Side-chain variation in a minibinder against alpha-ribazole phosphatase

The site considered here, on a bacterial alpha-ribazole phosphatase, posed a problem of mixed chemistry. Large aromatic side chains lay among charged residues and exposed loop backbone, so a helical binder of 63 residues had to cover nonpolar surface without leaving buried polar groups unpartnered. All structures and binding outcomes described here were predicted computationally, and none was measured.

Target sequence: MKMTLVRHTSVDVPKGVCYGQSDVGLRATFAEEAERVRENLKGRKFDAVYTSPLSRCVKLASFCGYEDAVRDKRLMEMNFGEWEMQRWDEIKDPRLNEWFEDWFHVQATGGESSEQQQQRLQEFLNDIKASGKENVLLFTHGGIMIHALLLSGAATLDNVFSQQPDYAGILQIEL

Starting binder sequence: SEKEKLEARYPRLAKRLYRQVRENPTEDSDRIMRTLYEIFHLMMTGEFDDAEELARYLEDNFV

The two are predicted to dock like this:
């Protein structure tokens, strides 16, 4: 199965602010970034197209001609719960220390762990494979792209952050 | 790449400073920890130039 994953365009959130599943706005450069995505996708054919329901992904999918992309919550960014819309350097939650020591397993307060995010992506992939779809397009987030790299074996926990595409970046993976 | 070098180097930097903060707290301990959290987040979101700048700041001043 081939997957083409598209990261949403640049967000209008101050540097160092955690935003996760908060439905944040996009920077004024949206049209320029989205046009580069649309050009990269030009001429490609897909069996199905899916999107995170968060507006930053839905807007990009629509711009690229996929306004009927199927929304799936399992493609959403990590839920950081109570930490969302706070500066990382100002969060006072003592669980943040535990999270720092084991970010993959420790659950954000009122949110999820990275492991739980990976699990919901795996469940999505299992359903896509069971449907017989072989070439899919996903409009999603950096967190999901990290897990796609890990699940495919293209990256490991030691090097995955550097393999994540930039905003409006595209990742192709075979599973 | 420079991104890969920082990602490989960060766990060692973080482990050293975290241990230092826990074992010998100073008036800078809170700033060190908050900076480590920020570097980690910047890497998670792909902002490696900003992450490198902060990592060098910690190395120059506390390592």
């Amino acid at each position: 199965m081939k997957m083409t994953l598209v990261r949403h365009t640049s967000v209008d959130v101050p540097k160092g602010v955690c935003y996760g599943q908060s439905d944040v706005g996009l920077r004024a450069t949206f049209a320029e970034e989205a046009e580069r995505v649309r050009e990269n996708l030009k001429g490609r054919k897909f069996d199905a197209v899916y999107t995170s329901p968060l507006s930053r992904c839905v807007k990009l999918a629509s711009f690229c001609g996929y306004e009927d992309a199927v929304r799936d919550k399992r493609l959403m960014e990590m839920n950081f719960g109570e930490w969302e819309m706070q500066r990382w350097d100002e969060i006072k939650d003592p669980r943040l220390n535990e999270w720092f020591e084991d970010w993959f397993h420790v659950q954000a307060t009122g949110g999820e762990s990275s492991e739980q995010q990976q699990q919901r992506l795996q469940e999505f992939l299992n359903d896509i494979k069971a449907s017989g779809k072989e070439n899919v397009l996903l409009f999603t987030h950096g967190g999901i792209m990290i897990h796609a790299l890990l699940l495919s074996g293209a990256a490991t926990l030691d090097n995955v952050f550097s393999q994540q595409p930039d905003y409006a970046g595209i990742l192709q993976i075979e599973l | 790449s420079e991104k890969e070098k920082l990602e490989a180097r960060y766990p060692r930097l973080a482990k050293r400073l975290y241990r230092q903060v826990r074992e010998n707290p100073t008036e800078d301990s809170d700033r060190i920890m908050r900076t480590l959290y920020e570097i980690f987040h910047l890497m998670m979101t792909g902002e490696f130039d900003d992450a490198e700048e902060l990592a060098r700041y910690l190395e120059d001043n506390f390592v």

Each candidate carried one mutation and was compared with the parent sequence, the best design at that point, which it replaced only if it ranked better. Residues belong to the binder unless identified as the target's.

(1) L36D ranked far worse than the parent sequence. L36, in helix 2, had rested against target F100, whereas the mutant could not be placed reliably on the target. Its contacts were therefore unknown, but a short, charged side chain was probably a poor partner for an aromatic ring.

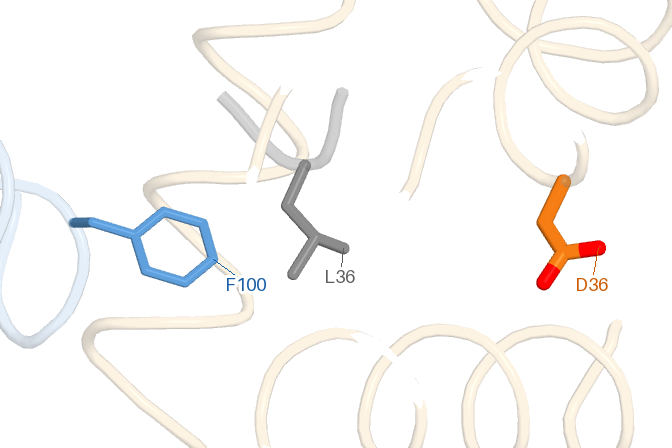
L36D laid onto the parent's pose beside target F100, with the old side chain gray, the new one orange and the target residue blue. Each close-up shows one of several predicted models, with close polar atoms joined by dashes; the description keeps to bonds found in a majority of the models.

(2) M33L left predicted binding about the same. The methionine, also in helix 2, had touched target F100, while leucine found no consistent partner. That particular contact thus appeared dispensable.

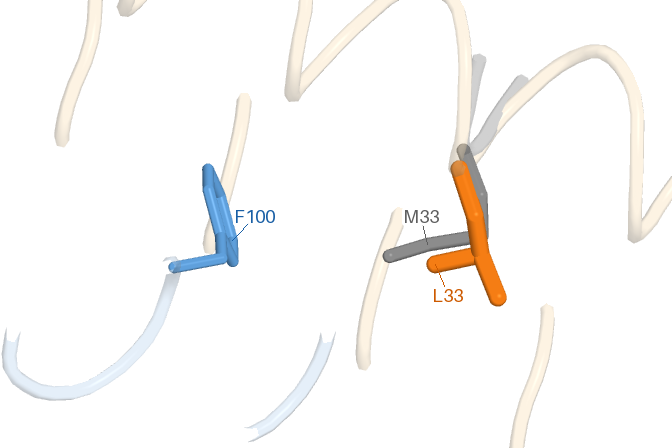
M33L beside target F100.

(3) T45I was predicted to bind far more tightly. At the end of helix 2, both residues formed a hydrogen bond from their backbone to target R7, but isoleucine also lay against target Y19. Exchanging a hydroxyl for a larger hydrocarbon group probably suited that ring. Elsewhere, binder Y18 gained contacts with target N97 and F100. This candidate became the parent sequence.

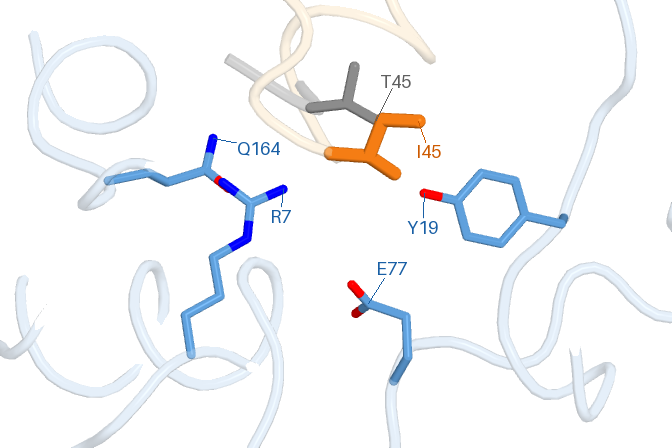
T45I with target R7, Y19, E77 and Q164.

(4) Y18R gave a poorer predicted binder. From helix 1, the tyrosine had touched target F100 and hydrogen-bonded to target N97 and E101. Arginine still reached these residues and formed a salt bridge with the glutamate, but the charge pair apparently did not compensate for replacing a rigid ring with a flexible chain.

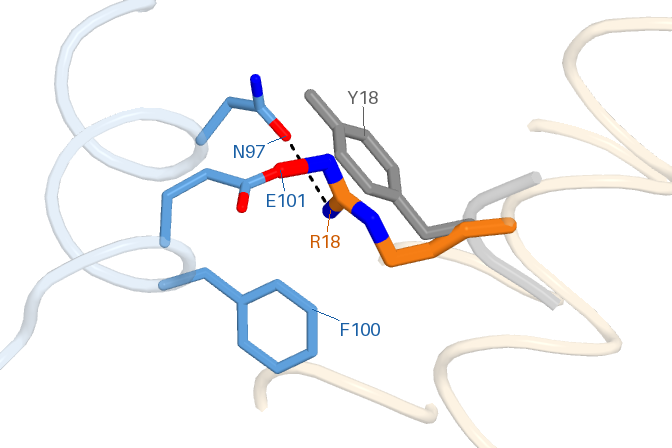
Y18R with target N97, F100 and E101.

(5) With Y37E, predicted binding was much weaker. Y37, in the middle of helix 2, had nestled among target W88, L96, N97 and F100, of which glutamate retained only the last. The likely costs were lost nonpolar contact and a charge placed in largely hydrophobic surroundings.

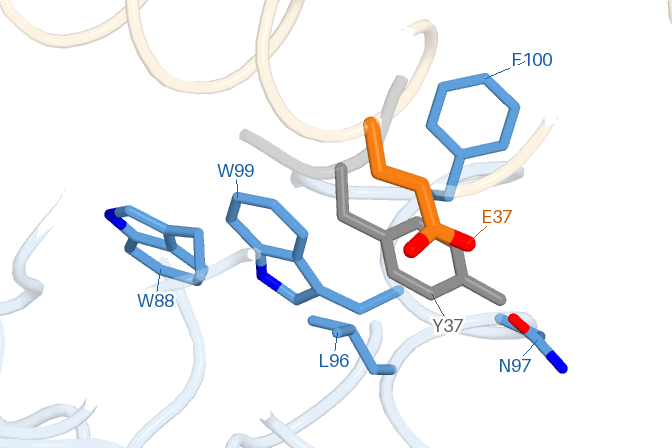
Y37E among target W88, L96, N97, W99 and F100.

(6) M43W ranked about level with the parent sequence. Tryptophan, like methionine, met target F161 from helix 2, although the backbone hydrogen bond to target Q164 disappeared. Neighbouring M44 exchanged contact with target F161 for target M78, suggesting that the added bulk rearranged the interface without net benefit.

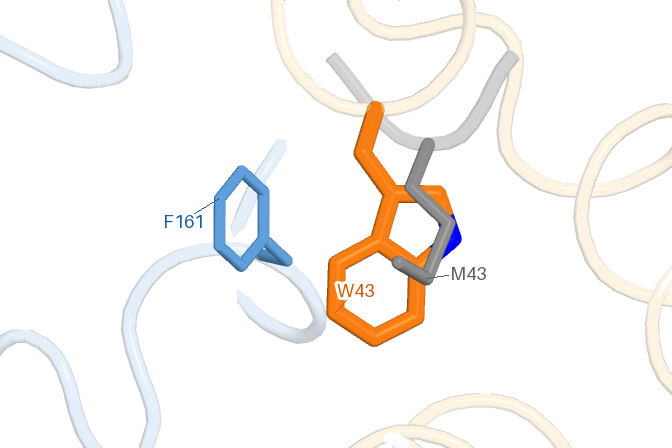
M43W beside target F161.

(7) Y37V was a far poorer predicted binder. Valine kept contact with target W88 and F100 and added target W99, but no longer reached target L96 or N97. Nonpolar character alone seemed insufficient, and valine's low helix propensity may have added to the cost.

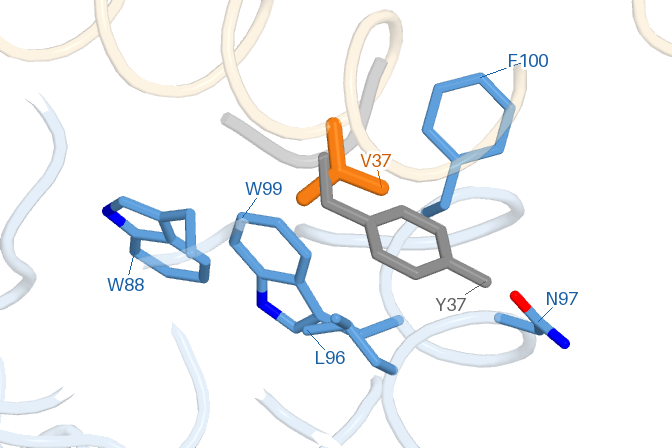
Y37V among target W88, L96, N97, W99 and F100.

(8) I45W was predicted to bind much more weakly. The backbone bond to target R7 survived, but the side chain left target Y19 for target E77 and F80, and binder Y18 lost its hold on target N97. The indole may have been too large to sit where isoleucine had.

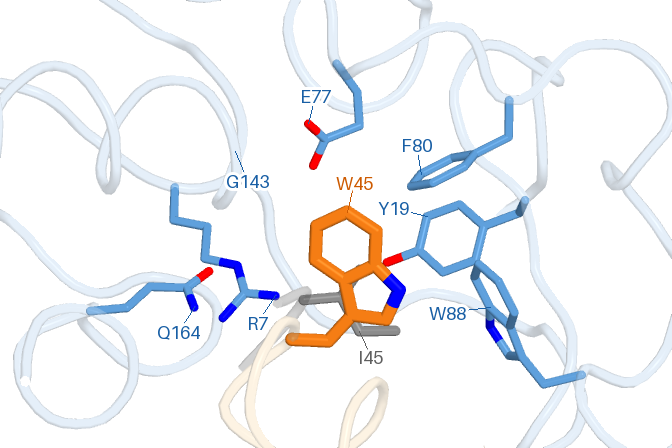
I45W with target residues including R7, Y19, E77 and F80.

(9) H41M ranked far worse. From helix 2, histidine had fitted against target C18, F80 and W88, with hydrogen bonds to that tryptophan and to the backbone of target Y19. Methionine retained only nonpolar contact with target W88, suggesting that this niche favored a compact, polar ring.

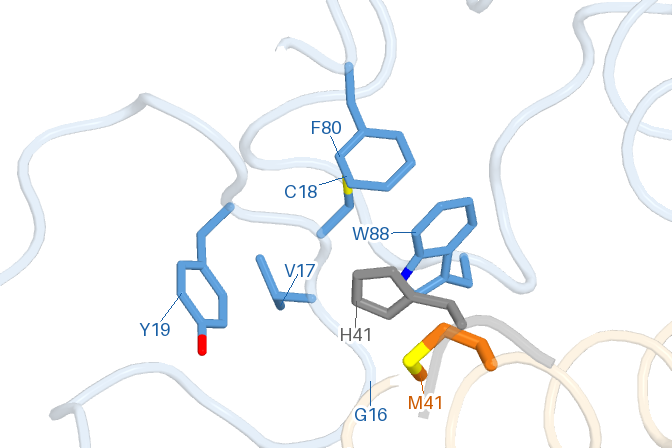
H41M with target residues including C18, Y19, F80 and W88.

(10) Predicted binding was weaker with Y37Q. Glutamine preserved the tyrosine's contacts with target W88, L96 and F100 and hydrogen-bonded to target N97. Being neutral and fairly long may explain why it cost less than glutamate or valine, although it lacked the broad face of tyrosine.

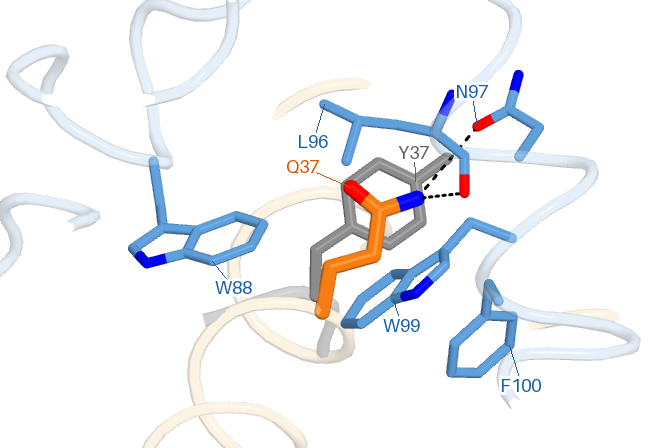
Y37Q among target W88, L96, N97, W99 and F100.

(11) M33R ranked worse than the parent sequence. Arginine gave up the contact with target F100 and made no lasting replacement. Leucine had lost the same contact without penalty, so the cause may instead have been the introduction of a long, charged side chain beside a nonpolar patch.

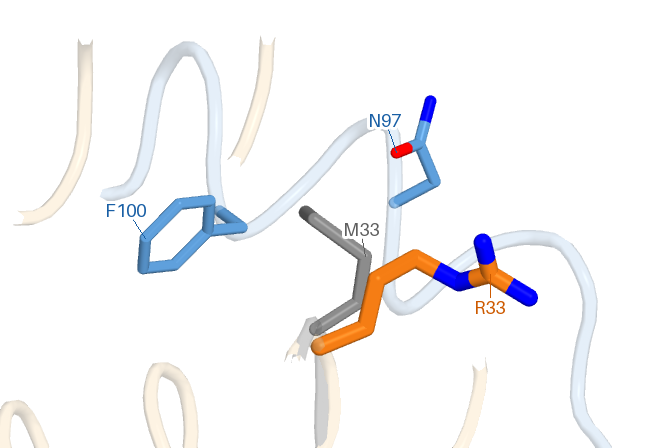
M33R with target N97 and F100.

(12) H41L made predicted binding far weaker. Leucine touched target W88 and W99, but lost the histidine's hydrogen bonds and its contacts with target C18 and F80. Together with H41M, this implied that hydrophobic bulk could not substitute for the imidazole.

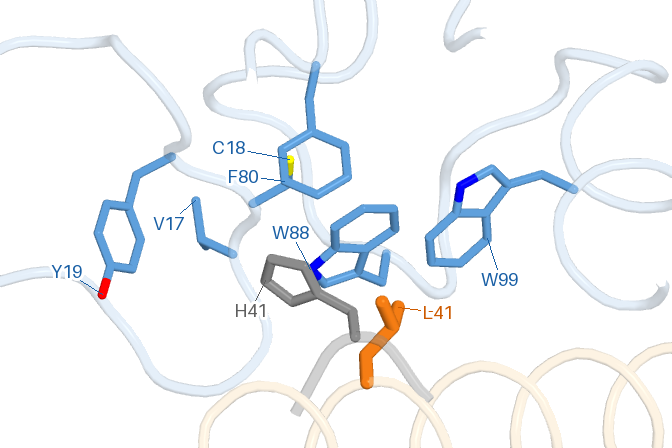
H41L with target residues including C18, Y19, F80, W88 and W99.

(13) R34S produced a better predicted binder. The arginine, in helix 2, had touched target D89 and hydrogen-bonded to the backbone of target W88 and I91. Serine kept only the aspartate contact, while binder E38 gained a hydrogen bond to the backbone of target G16. The local losses did not explain the gain, though a smaller residue may have let the helix settle more favorably. R34S was carried forward alongside T45I.

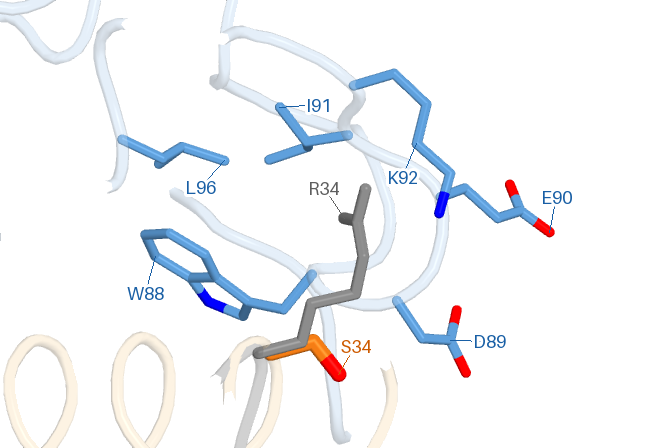
R34S with target residues including W88, D89, I91 and K92.

(14) E47P made little difference to the ranking. In the loop after helix 2, proline stayed against target Y167 but could not reproduce the glutamate's hydrogen bond to it. Either that bond contributed little or a stiffer loop offset its loss.

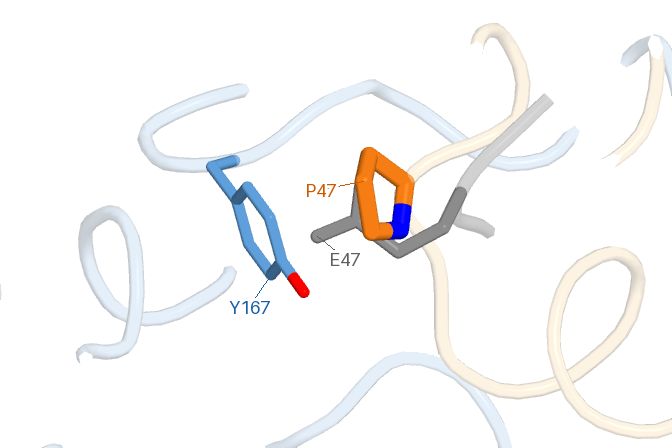
E47P beside target Y167.

(15) I45F was predicted to bind about as tightly as the parent sequence. Phenylalanine kept the backbone bond to target R7 and, like tryptophan, reached target E77 and F80. Unlike tryptophan, it also remained against target Y19, which suggested that this was the more valuable side-chain contact.

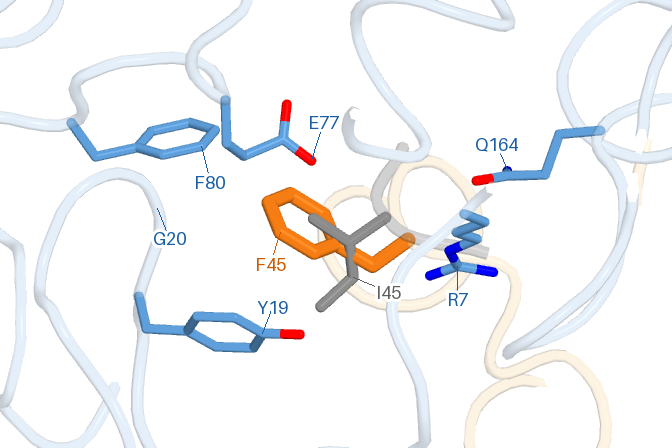
I45F with target residues including R7, Y19, E77 and F80.

(16) With E4G, predicted binding was essentially unchanged. Both glutamate and glycine only grazed target S162 from the start of helix 1, so removing the side chain sacrificed little at the interface.

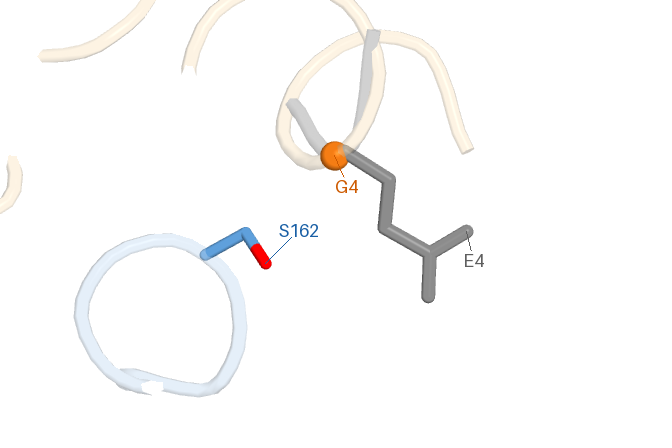
E4G beside target S162.

(17) F40L ranked better than the parent sequence. In helix 2, leucine met the same target residues as phenylalanine, namely W99, W103 and F161. Nearby, M44 gained contact with target M78 and lost its backbone bond to target Q164, while the backbone of G46 gained hydrogen bonds to target R7 and Q164. The smaller side chain may have allowed the end of the helix to seat more closely. The mutation was retained.

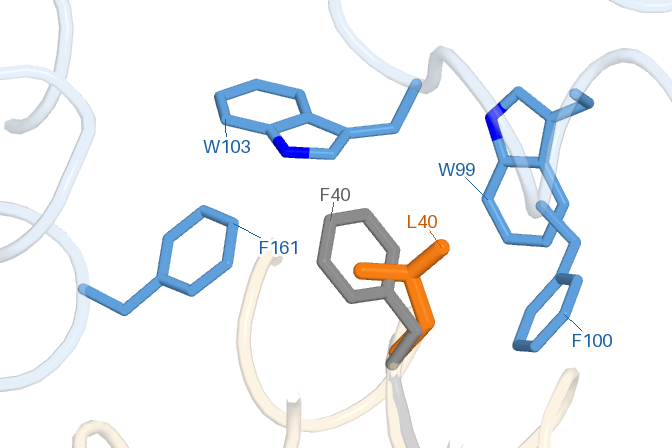
F40L among target W99, F100, W103 and F161.

The best design overall combined T45I, R34S and F40L. It ranked far better than the starting sequence, and its interface was predicted with confidence.

Final binder sequence: SEKEKLEARYPRLAKRLYRQVRENPTEDSDRIMSTLYEILHLMMIGEFDDAEELARYLEDNFV

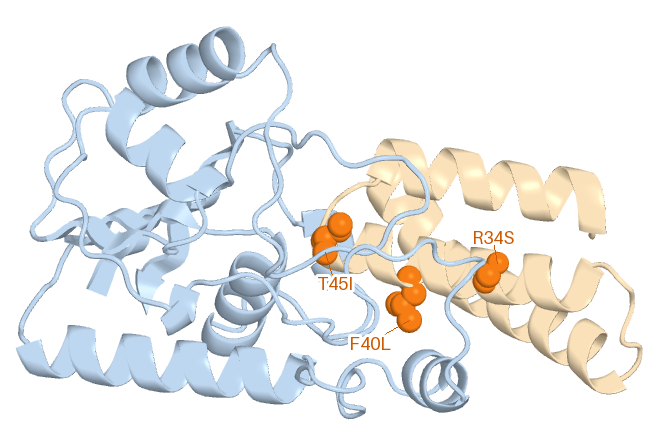
The whole final complex, with the target pale blue, the binder pale orange and the side chains that differ from the start as orange spheres.

Taken together, the predictions favored a binder whose second helix covered the target's aromatic residues with closely fitted side chains. These were leucine at 36 against target F100, tyrosine at 37 among target W88, L96, N97 and F100, and histidine at 41, where it could hydrogen-bond to the target's loop backbone. Leucine was preferred to phenylalanine at 40, and serine to arginine at 34. Position 45 did best with a nonpolar residue able to lie against target Y19, either isoleucine or phenylalanine, and tyrosine at 18 supported the interface from helix 1. E7 and M44 also made extensive modelled contacts, but were never varied.

The predictions disfavored arginine at 18 or 33, acidic residues at 36 or 37, smaller replacements for Y37, nonpolar substitutes for H41 and tryptophan at 45. They tolerated the mutations tried at 4, 43 and 47, as well as leucine at 33. Shape and well-placed polar groups appeared to matter more to predicted binding than added bulk or charge.